# Fitting a minibinder to dihydroneopterin aldolase

The starting design is a 73-residue helical minibinder that rests its first and third helices against bacterial 7,8-dihydroneopterin aldolase.

Target sequence: MDRIIIEDLQVYAYHGVAQEERTIGQMFFVSLRIGSNLERAAASDDVNDTLNYADLCNDVQTVMQSGKCNLIEAAAMNIIQHLFRKYSDIAEISITLKKPWAPMGHHLKYAAVELERKRGDKDEW

Starting design: GLPAFKRLSLAYLMRAQDADSLAEVLALRAEYLGEVERAKREEPQLAPEFEEVAAAAQRIFQMYIEQQERLEQ

Computed backbone of the complex, before any changes:
Amino acid sequence: MDRIIIEDLQVYAYHGVAQEERTIGQMFFVSLRIGSNLERAAASDDVNDTLNYADLCNDVQTVMQSGKCNLIEAAAMNIIQHLFRKYSDIAEISITLKKPWAPMGHHLKYAAVELERKRGDKDEW
Amino acid sequence: GLPAFKRLSLAYLMRAQDADSLAEVLALRAEYLGEVERAKREEPQLAPEFEEVAAAAQRIFQMYIEQQERLEQ
């Protein structure tokens, strides 16, 4: 399956359980591997025949900034659901959402979730 | 503006998280408090919002201070 890849798109957002996270926020990193047939775009050299990655980045930013989830699992699923709803040509989505800061007293580079969904895996609950 | 102040606050907290000593955390907090006062002077209309962010940041600084105190006992 052909894929479009967006790696470590930076989005400032407020997801977290702790009130300090929800007040201060942080820079999350979102990576997408989006499965779609790219043969037509490759043949035509026409931007209108592909998934426009600038639009994809804007969509991710909008969804991440539209609310404050407690869990990065929920934030990641909101992105997947939005993209499936908006882009009929997307067959599969793999997302990695990295959270580099949490006020929990442990020193780590980030915590992350990785989700993978195929269109029709469950009807967009 | 407030978005820039939140990013500044986060940067100080991440530096404090990575600090190697109590003295370093205390120095970062002192510097941060100076930045809070500067922000309130430059944009007094946002002072309540800056204070809310600063109060949250200071709770986290206190947690980091307590961590360093335990390591140095």

Binder helix 1 lies across target Y12, Y14, Q26 and W101, reaching H107. Helix 3 meets target E20, T23 and I24, then follows the loop from W101 to G105.

Structures and outcomes alike are computed, with each effect coming from a comparison of modelled interfaces rather than from measurement. Every step makes substitutions in the template, the best binder so far, and is judged against it.

## Step 1: D18Y and A56L

What do larger side chains on both contacting helices do?

Prediction: Binding is weaker. Binder Y18 trades aspartate's hydrogen bond to target H107 for one to the L108 backbone. On helix 3, L56 gains target Q19 but loses I24. Either change could be responsible, and neither is kept.

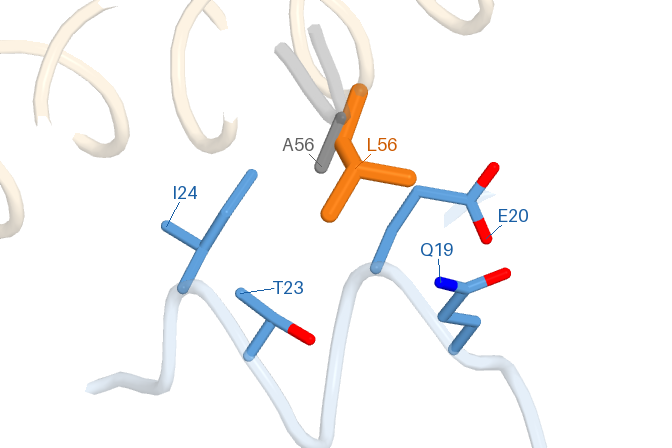
A56L beside target Q19, E20, T23 and I24, with the old side chain gray, the new one orange and target residues blue. Throughout, dashed lines are the polar contacts of just the one model drawn; the text goes by what most predictions agree on, which may be fewer bonds.

## Step 2: V53L

How does a longer hydrophobic residue fare on helix 3?

Prediction: V53L diminishes binding. Valine only grazes target T23 and I24, whereas leucine packs against both, so the contacts do not explain the loss. Valine stays.

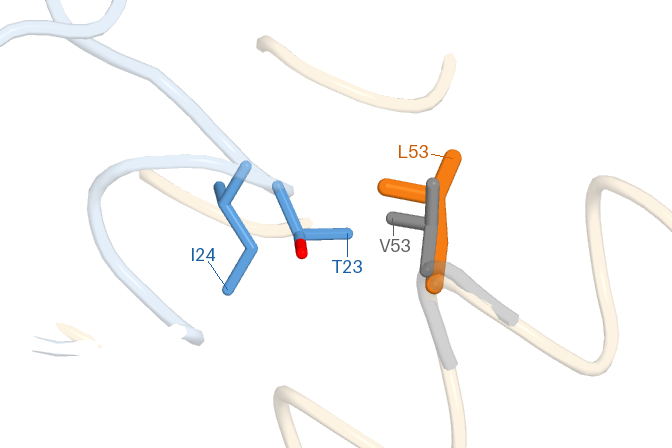
V53L with target T23 and I24.

## Step 3: K6F and L10Y

What happens with two aromatic rings on helix 1?

Prediction: Binding is much weaker. Binder F6 packs on target Y12 and Y14 and makes a backbone hydrogen bond to Y12, but lacks lysine's bond to Y14. Binder Y10 keeps leucine's partners and adds target M27. Their effects cannot be separated here, and both are dropped.

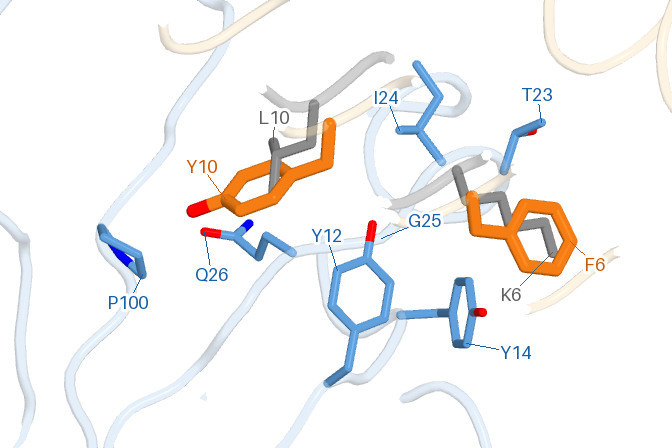
K6F and L10Y among target residues including Y12, Y14 and Q26.

## Step 4: M63V

What follows from shortening this helix 3 side chain?

Prediction: M63V boosts binding. Methionine lies against target P103, while valine lies against M104, and binder Q17 gains a hydrogen bond to the target A102 backbone. The compact side chain may let the loop settle more snugly. This variant becomes the template.

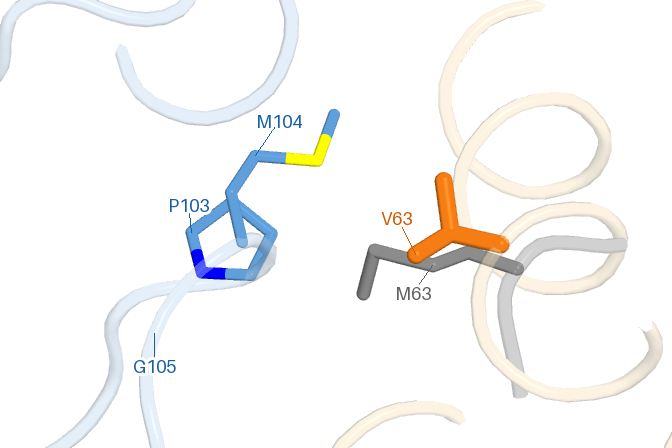
M63V beside target P103, M104 and G105.

## Step 5: L13F

How does a ring compare with leucine here on helix 1?

Prediction: Binding falls sharply. Leucine packs against target W101, but with phenylalanine the model finds no reliable placement for the binder. The rigid ring may be too bulky, and leucine remains.

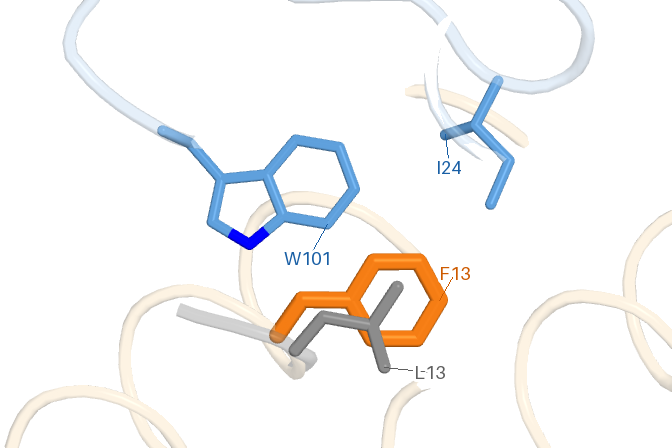
L13F near target I24 and W101.

## Step 6: R38E

Does reversing a charge on helix 2 matter?

Prediction: Binding is essentially unchanged. Neither arginine nor glutamate consistently touches the target, which probably explains the indifference. The template keeps arginine.

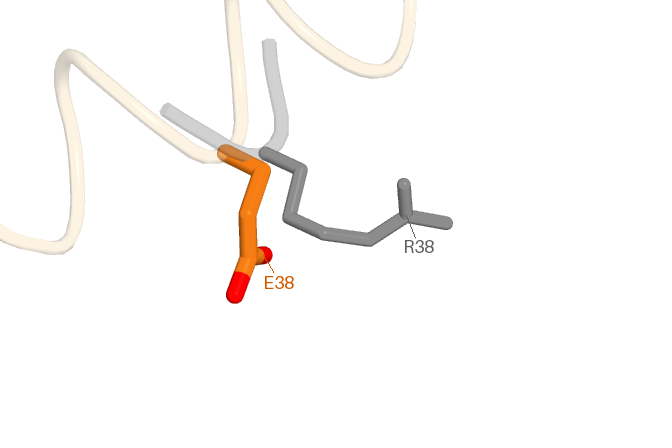
R38E, with no target residue close enough to draw.

## Step 7: R7L and R59M

What if two arginines become hydrophobic?

Prediction: The pair greatly diminishes binding. On helix 1, L7 packs against target Y12 as arginine does. On helix 3, uncharged M59 cannot keep the salt bridge to target E20. That loss is the likelier cause, though it is not tested alone. Both arginines stay.

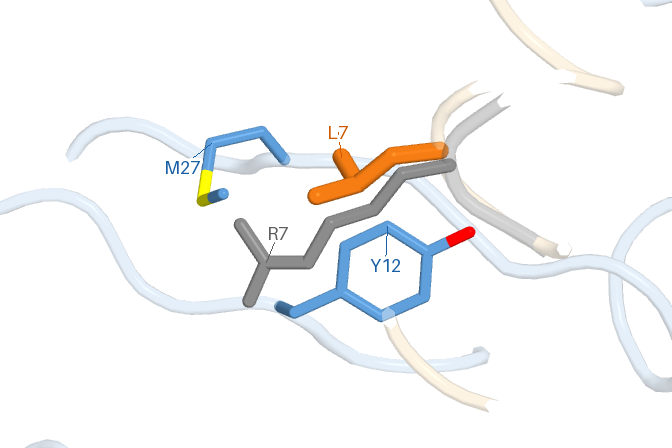
R7L beside target Y12 and M27.

## Step 8: A57K

What does a long, charged side chain do here on helix 3?

Prediction: Binding is far weaker. Alanine just brushes target I24, and the lysine variant has no dependable docked position. Crowding or burying a charge could be the reason. Alanine is retained.

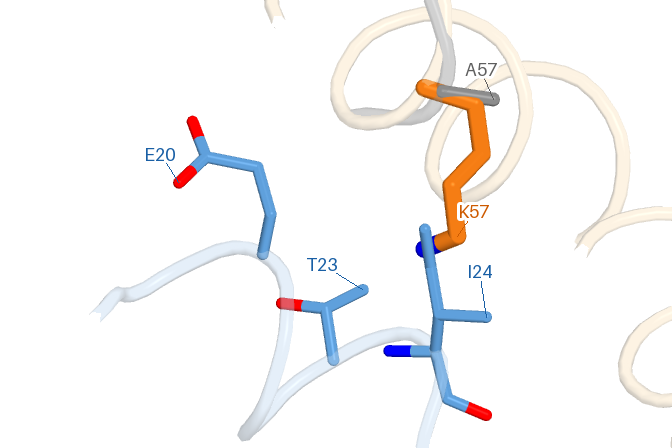
A57K laid onto the earlier design's pose, near target E20, T23 and I24.

## Step 9: M14W

How does tryptophan fare opposite the target's own tryptophan?

Prediction: M14W weakens binding. Both side chains reach from helix 1 to pack on target W101, so the contacts offer no clear explanation. Methionine, whose flexibility may help it fit, stays.

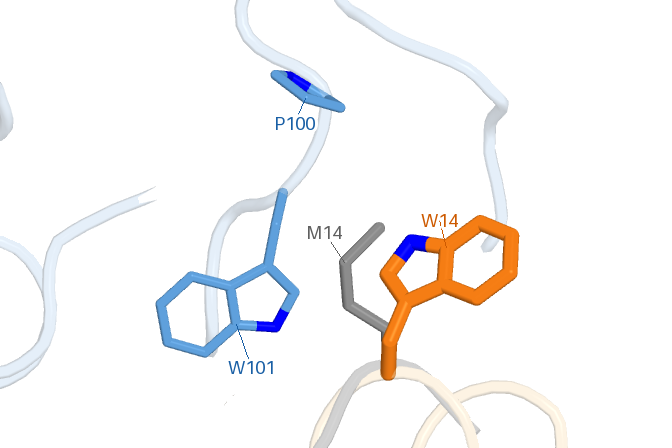
M14W with target P100 and W101.

## Step 10: A56L and Y64F

What if helix 3 gains a leucine and loses a hydroxyl?

Prediction: Binding is much weaker. Binder L56 again exchanges target I24 for Q19. Lacking tyrosine's hydroxyl, binder F64 loses the hydrogen bonds to target W101 and the P103 backbone. Binder M14 and Q17 also lose contacts with that loop. Neither substitution is adopted.

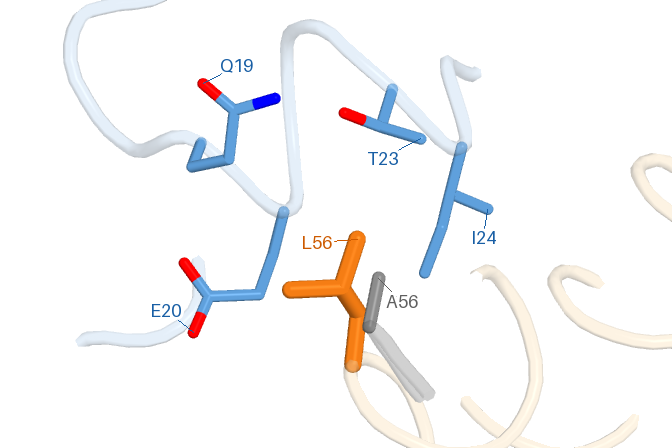
A56L among target Q19, E20, T23 and I24.

## Step 11: A57L

How does an uncharged replacement for alanine behave near target I24?

Prediction: A57L strongly diminishes binding. As with lysine, alanine's light contact gives way to a complex that cannot be modelled with confidence. Size, more than charge, therefore seems to be the problem, and alanine stays.

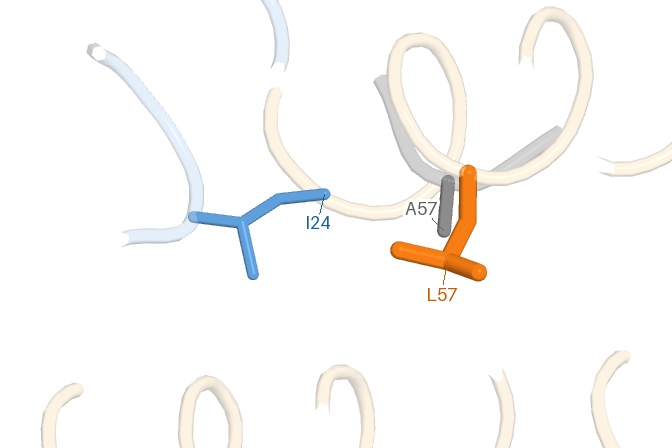
A57L next to target I24.

## Step 12: D18Q and Y64F

What comes of removing a charge on helix 1 and a hydroxyl on helix 3?

Prediction: Binding drops steeply. Binder Q18 loses aspartate's hydrogen bond to target H107, and F64 again gives up tyrosine's bonds to the loop. Binder Q17 shifts its hydrogen bonding from target A102 to W101 and H106, apparently without compensating. The template stands.

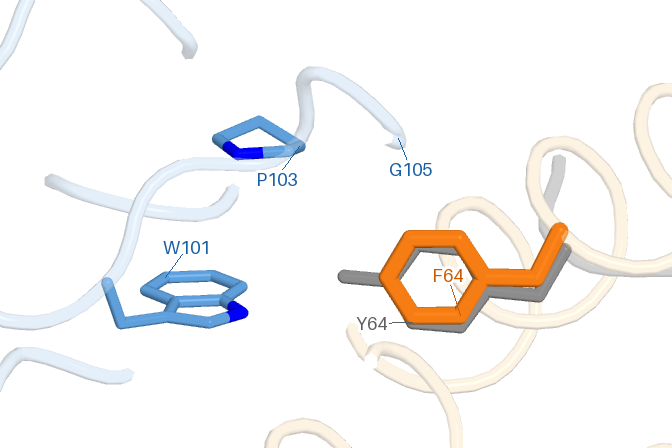
Y64F beside target W101, P103 and G105.

## Step 13: L10Y and D20S

What happens when tyrosine on helix 1 comes with serine in a binder loop?

Prediction: Binding is stronger. Binder Y10 preserves leucine's packing on target Y12, Q26 and W101, adds M27, and hydrogen-bonds to the M27 backbone. Binder K6 swaps its bond to target Y14 for bonds to Y12 and T23, while binder Q17 gains one to the target P100 backbone.

Binder position 20 makes no lasting contact before or after, so tyrosine is the likelier contributor, though it is not isolated. In step 3 it lacks the M27 hydrogen bond, perhaps because of K6F. Both substitutions enter the template.

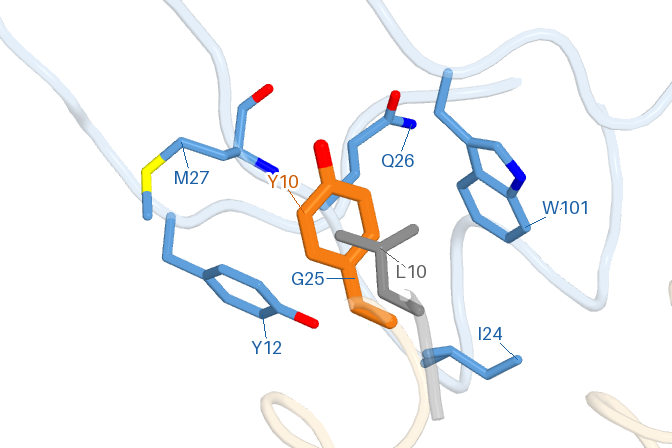
L10Y among target Y12, Q26, M27 and W101.

## Step 14: Q67E

What does a negative charge do late in helix 3?

Prediction: Binding stays about the same. Glutamine hydrogen-bonds to target H107 and the G105 backbone, while glutamate only packs against H107. Those bonds may contribute little overall. Glutamine is kept.

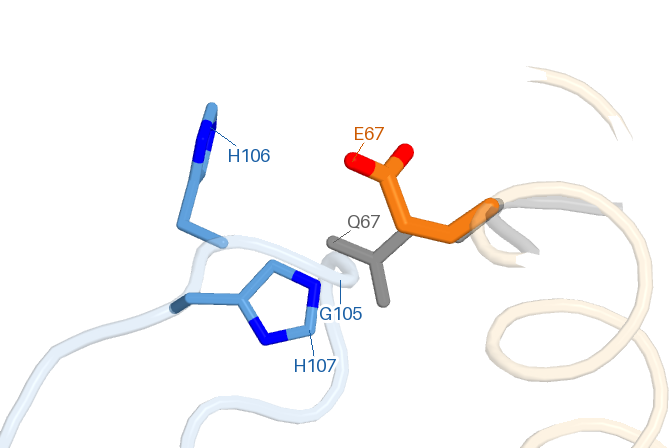
Q67E near target G105, H106 and H107.

## Step 15: Q17E and I60A

What if helix 1 gains a charge while helix 3 loses bulk?

Prediction: Together they greatly diminish binding. Glutamate lacks glutamine's hydrogen-donating amide, and binder E17 loses the bonds to the target P100 and A102 backbone, making a backbone bond to H107 instead. Binder A60 scarcely reaches target E20, W101 and P103, where isoleucine packs. Either loss could matter, and neither substitution is kept.

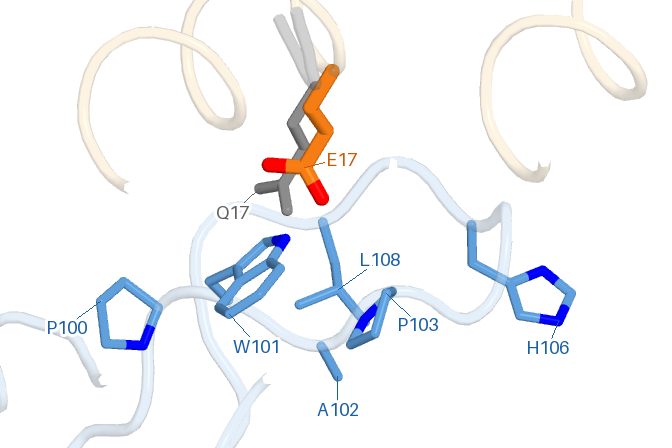
Q17E by the target loop, including P100, W101 and A102.

## Step 16: A27S and Q45E

Do polar substitutions in helix 2 and a binder loop register?

Prediction: Binding is little changed. Neither position has a stable target contact before or after, so the added hydroxyl and charge probably find no partner there. The template is unaltered.

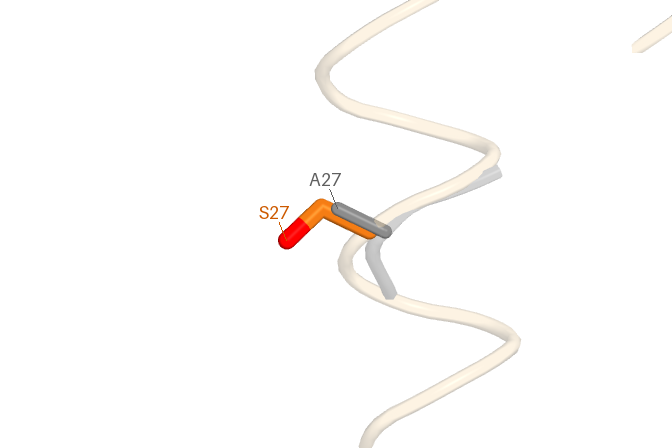
A27S, with no target residue near enough to show.

## Step 17: Y64F

What does removing this hydroxyl do on its own?

Prediction: Binding is far weaker. In the current template, binder Y64 hydrogen-bonds to target W101 and the A102 backbone and packs on P103 and G105. Phenylalanine holds none of these contacts, suggesting that the hydroxyl anchors the ring. This could also account for much of the loss in steps 10 and 12. Tyrosine stays.

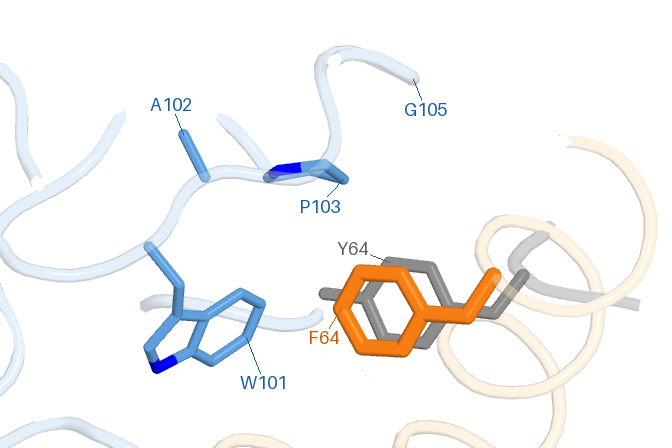
Y64F with target W101, A102, P103 and G105.

## Step 18: Y10M and Q67Y

What if helix 1 gives up a tyrosine and helix 3 gains one?

Prediction: The combination sharply diminishes binding. Binder M10 keeps target Q26 and W101 and gains I24, but loses Y12 and M27, including the hydrogen bond. Binder Y67 loses glutamine's hold on target G105 and H107. Since Q67E is tolerated, position 10 may matter more, although a ring at 67 could carry its own cost. Both are discarded.

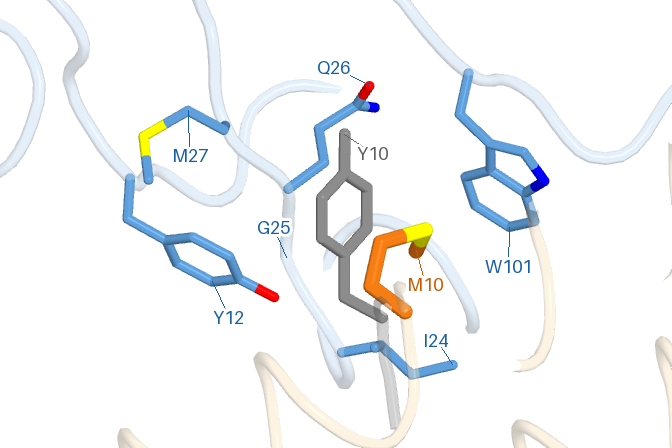
Y10M among target Y12, I24, Q26, M27 and W101.

## Step 19: Y10P and A27S

How does proline in helix 1 fare alongside serine in helix 2?

Prediction: Binding is much weaker. Binder P10 touches target Y12, I24 and Q26 but loses M27 and W101, and proline tends to distort helices. Binder S27 remains out of steady contact and belongs to the neutral pair in step 16, so proline is the probable cause. Neither is retained.

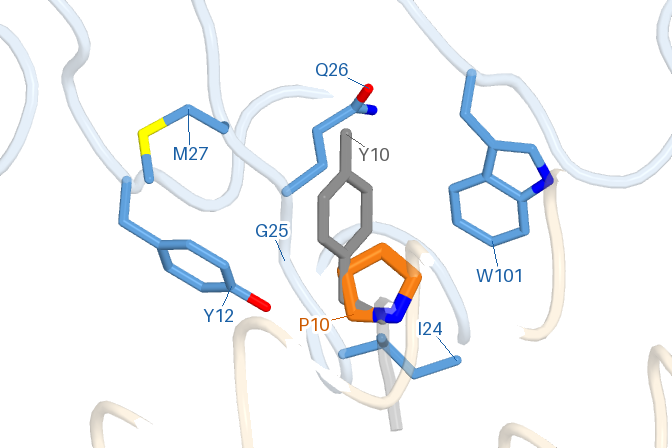
Y10P near target Y12, I24, Q26, M27 and W101.

## The resulting design

The best design is the template from step 13, carrying L10Y, D20S and M63V. Its interface is modelled with confidence, and its predicted binding is far stronger than that of the starting design.

Final design: GLPAFKRLSYAYLMRAQDASSLAEVLALRAEYLGEVERAKREEPQLAPEFEEVAAAAQRIFQVYIEQQERLEQ

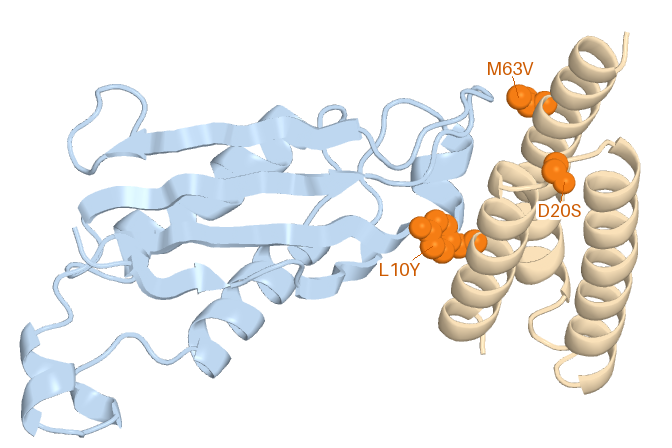
The whole final complex, with the target pale blue, the binder pale orange and side chains that differ from the start as orange spheres.

## What this target wants

The predictions favor surrounding target W101 and its loop with well-fitted hydrophobic side chains and hydrogen-bond donors. On the binder, Y64 has the clearest case for needing both ring and hydroxyl. Leucine at 13, methionine at 14 and compact valine at 63 each do better than the larger alternative tried.

Combined substitutions give less direct support for other binder positions: tyrosine at 10 reaching the target M27 backbone, glutamine at 17 bonding to the loop, isoleucine packing at 60, and arginine at 59 pairing with target E20. They also lean toward keeping binder K6 and A56.

The predictions disfavor extra bulk near target T23 and I24, especially at binder position 57, as well as larger rings at binder positions 13 and 14 and proline at 10. The substitutions tried at binder positions 27, 38 and 45, and glutamate at 67, make little predicted difference.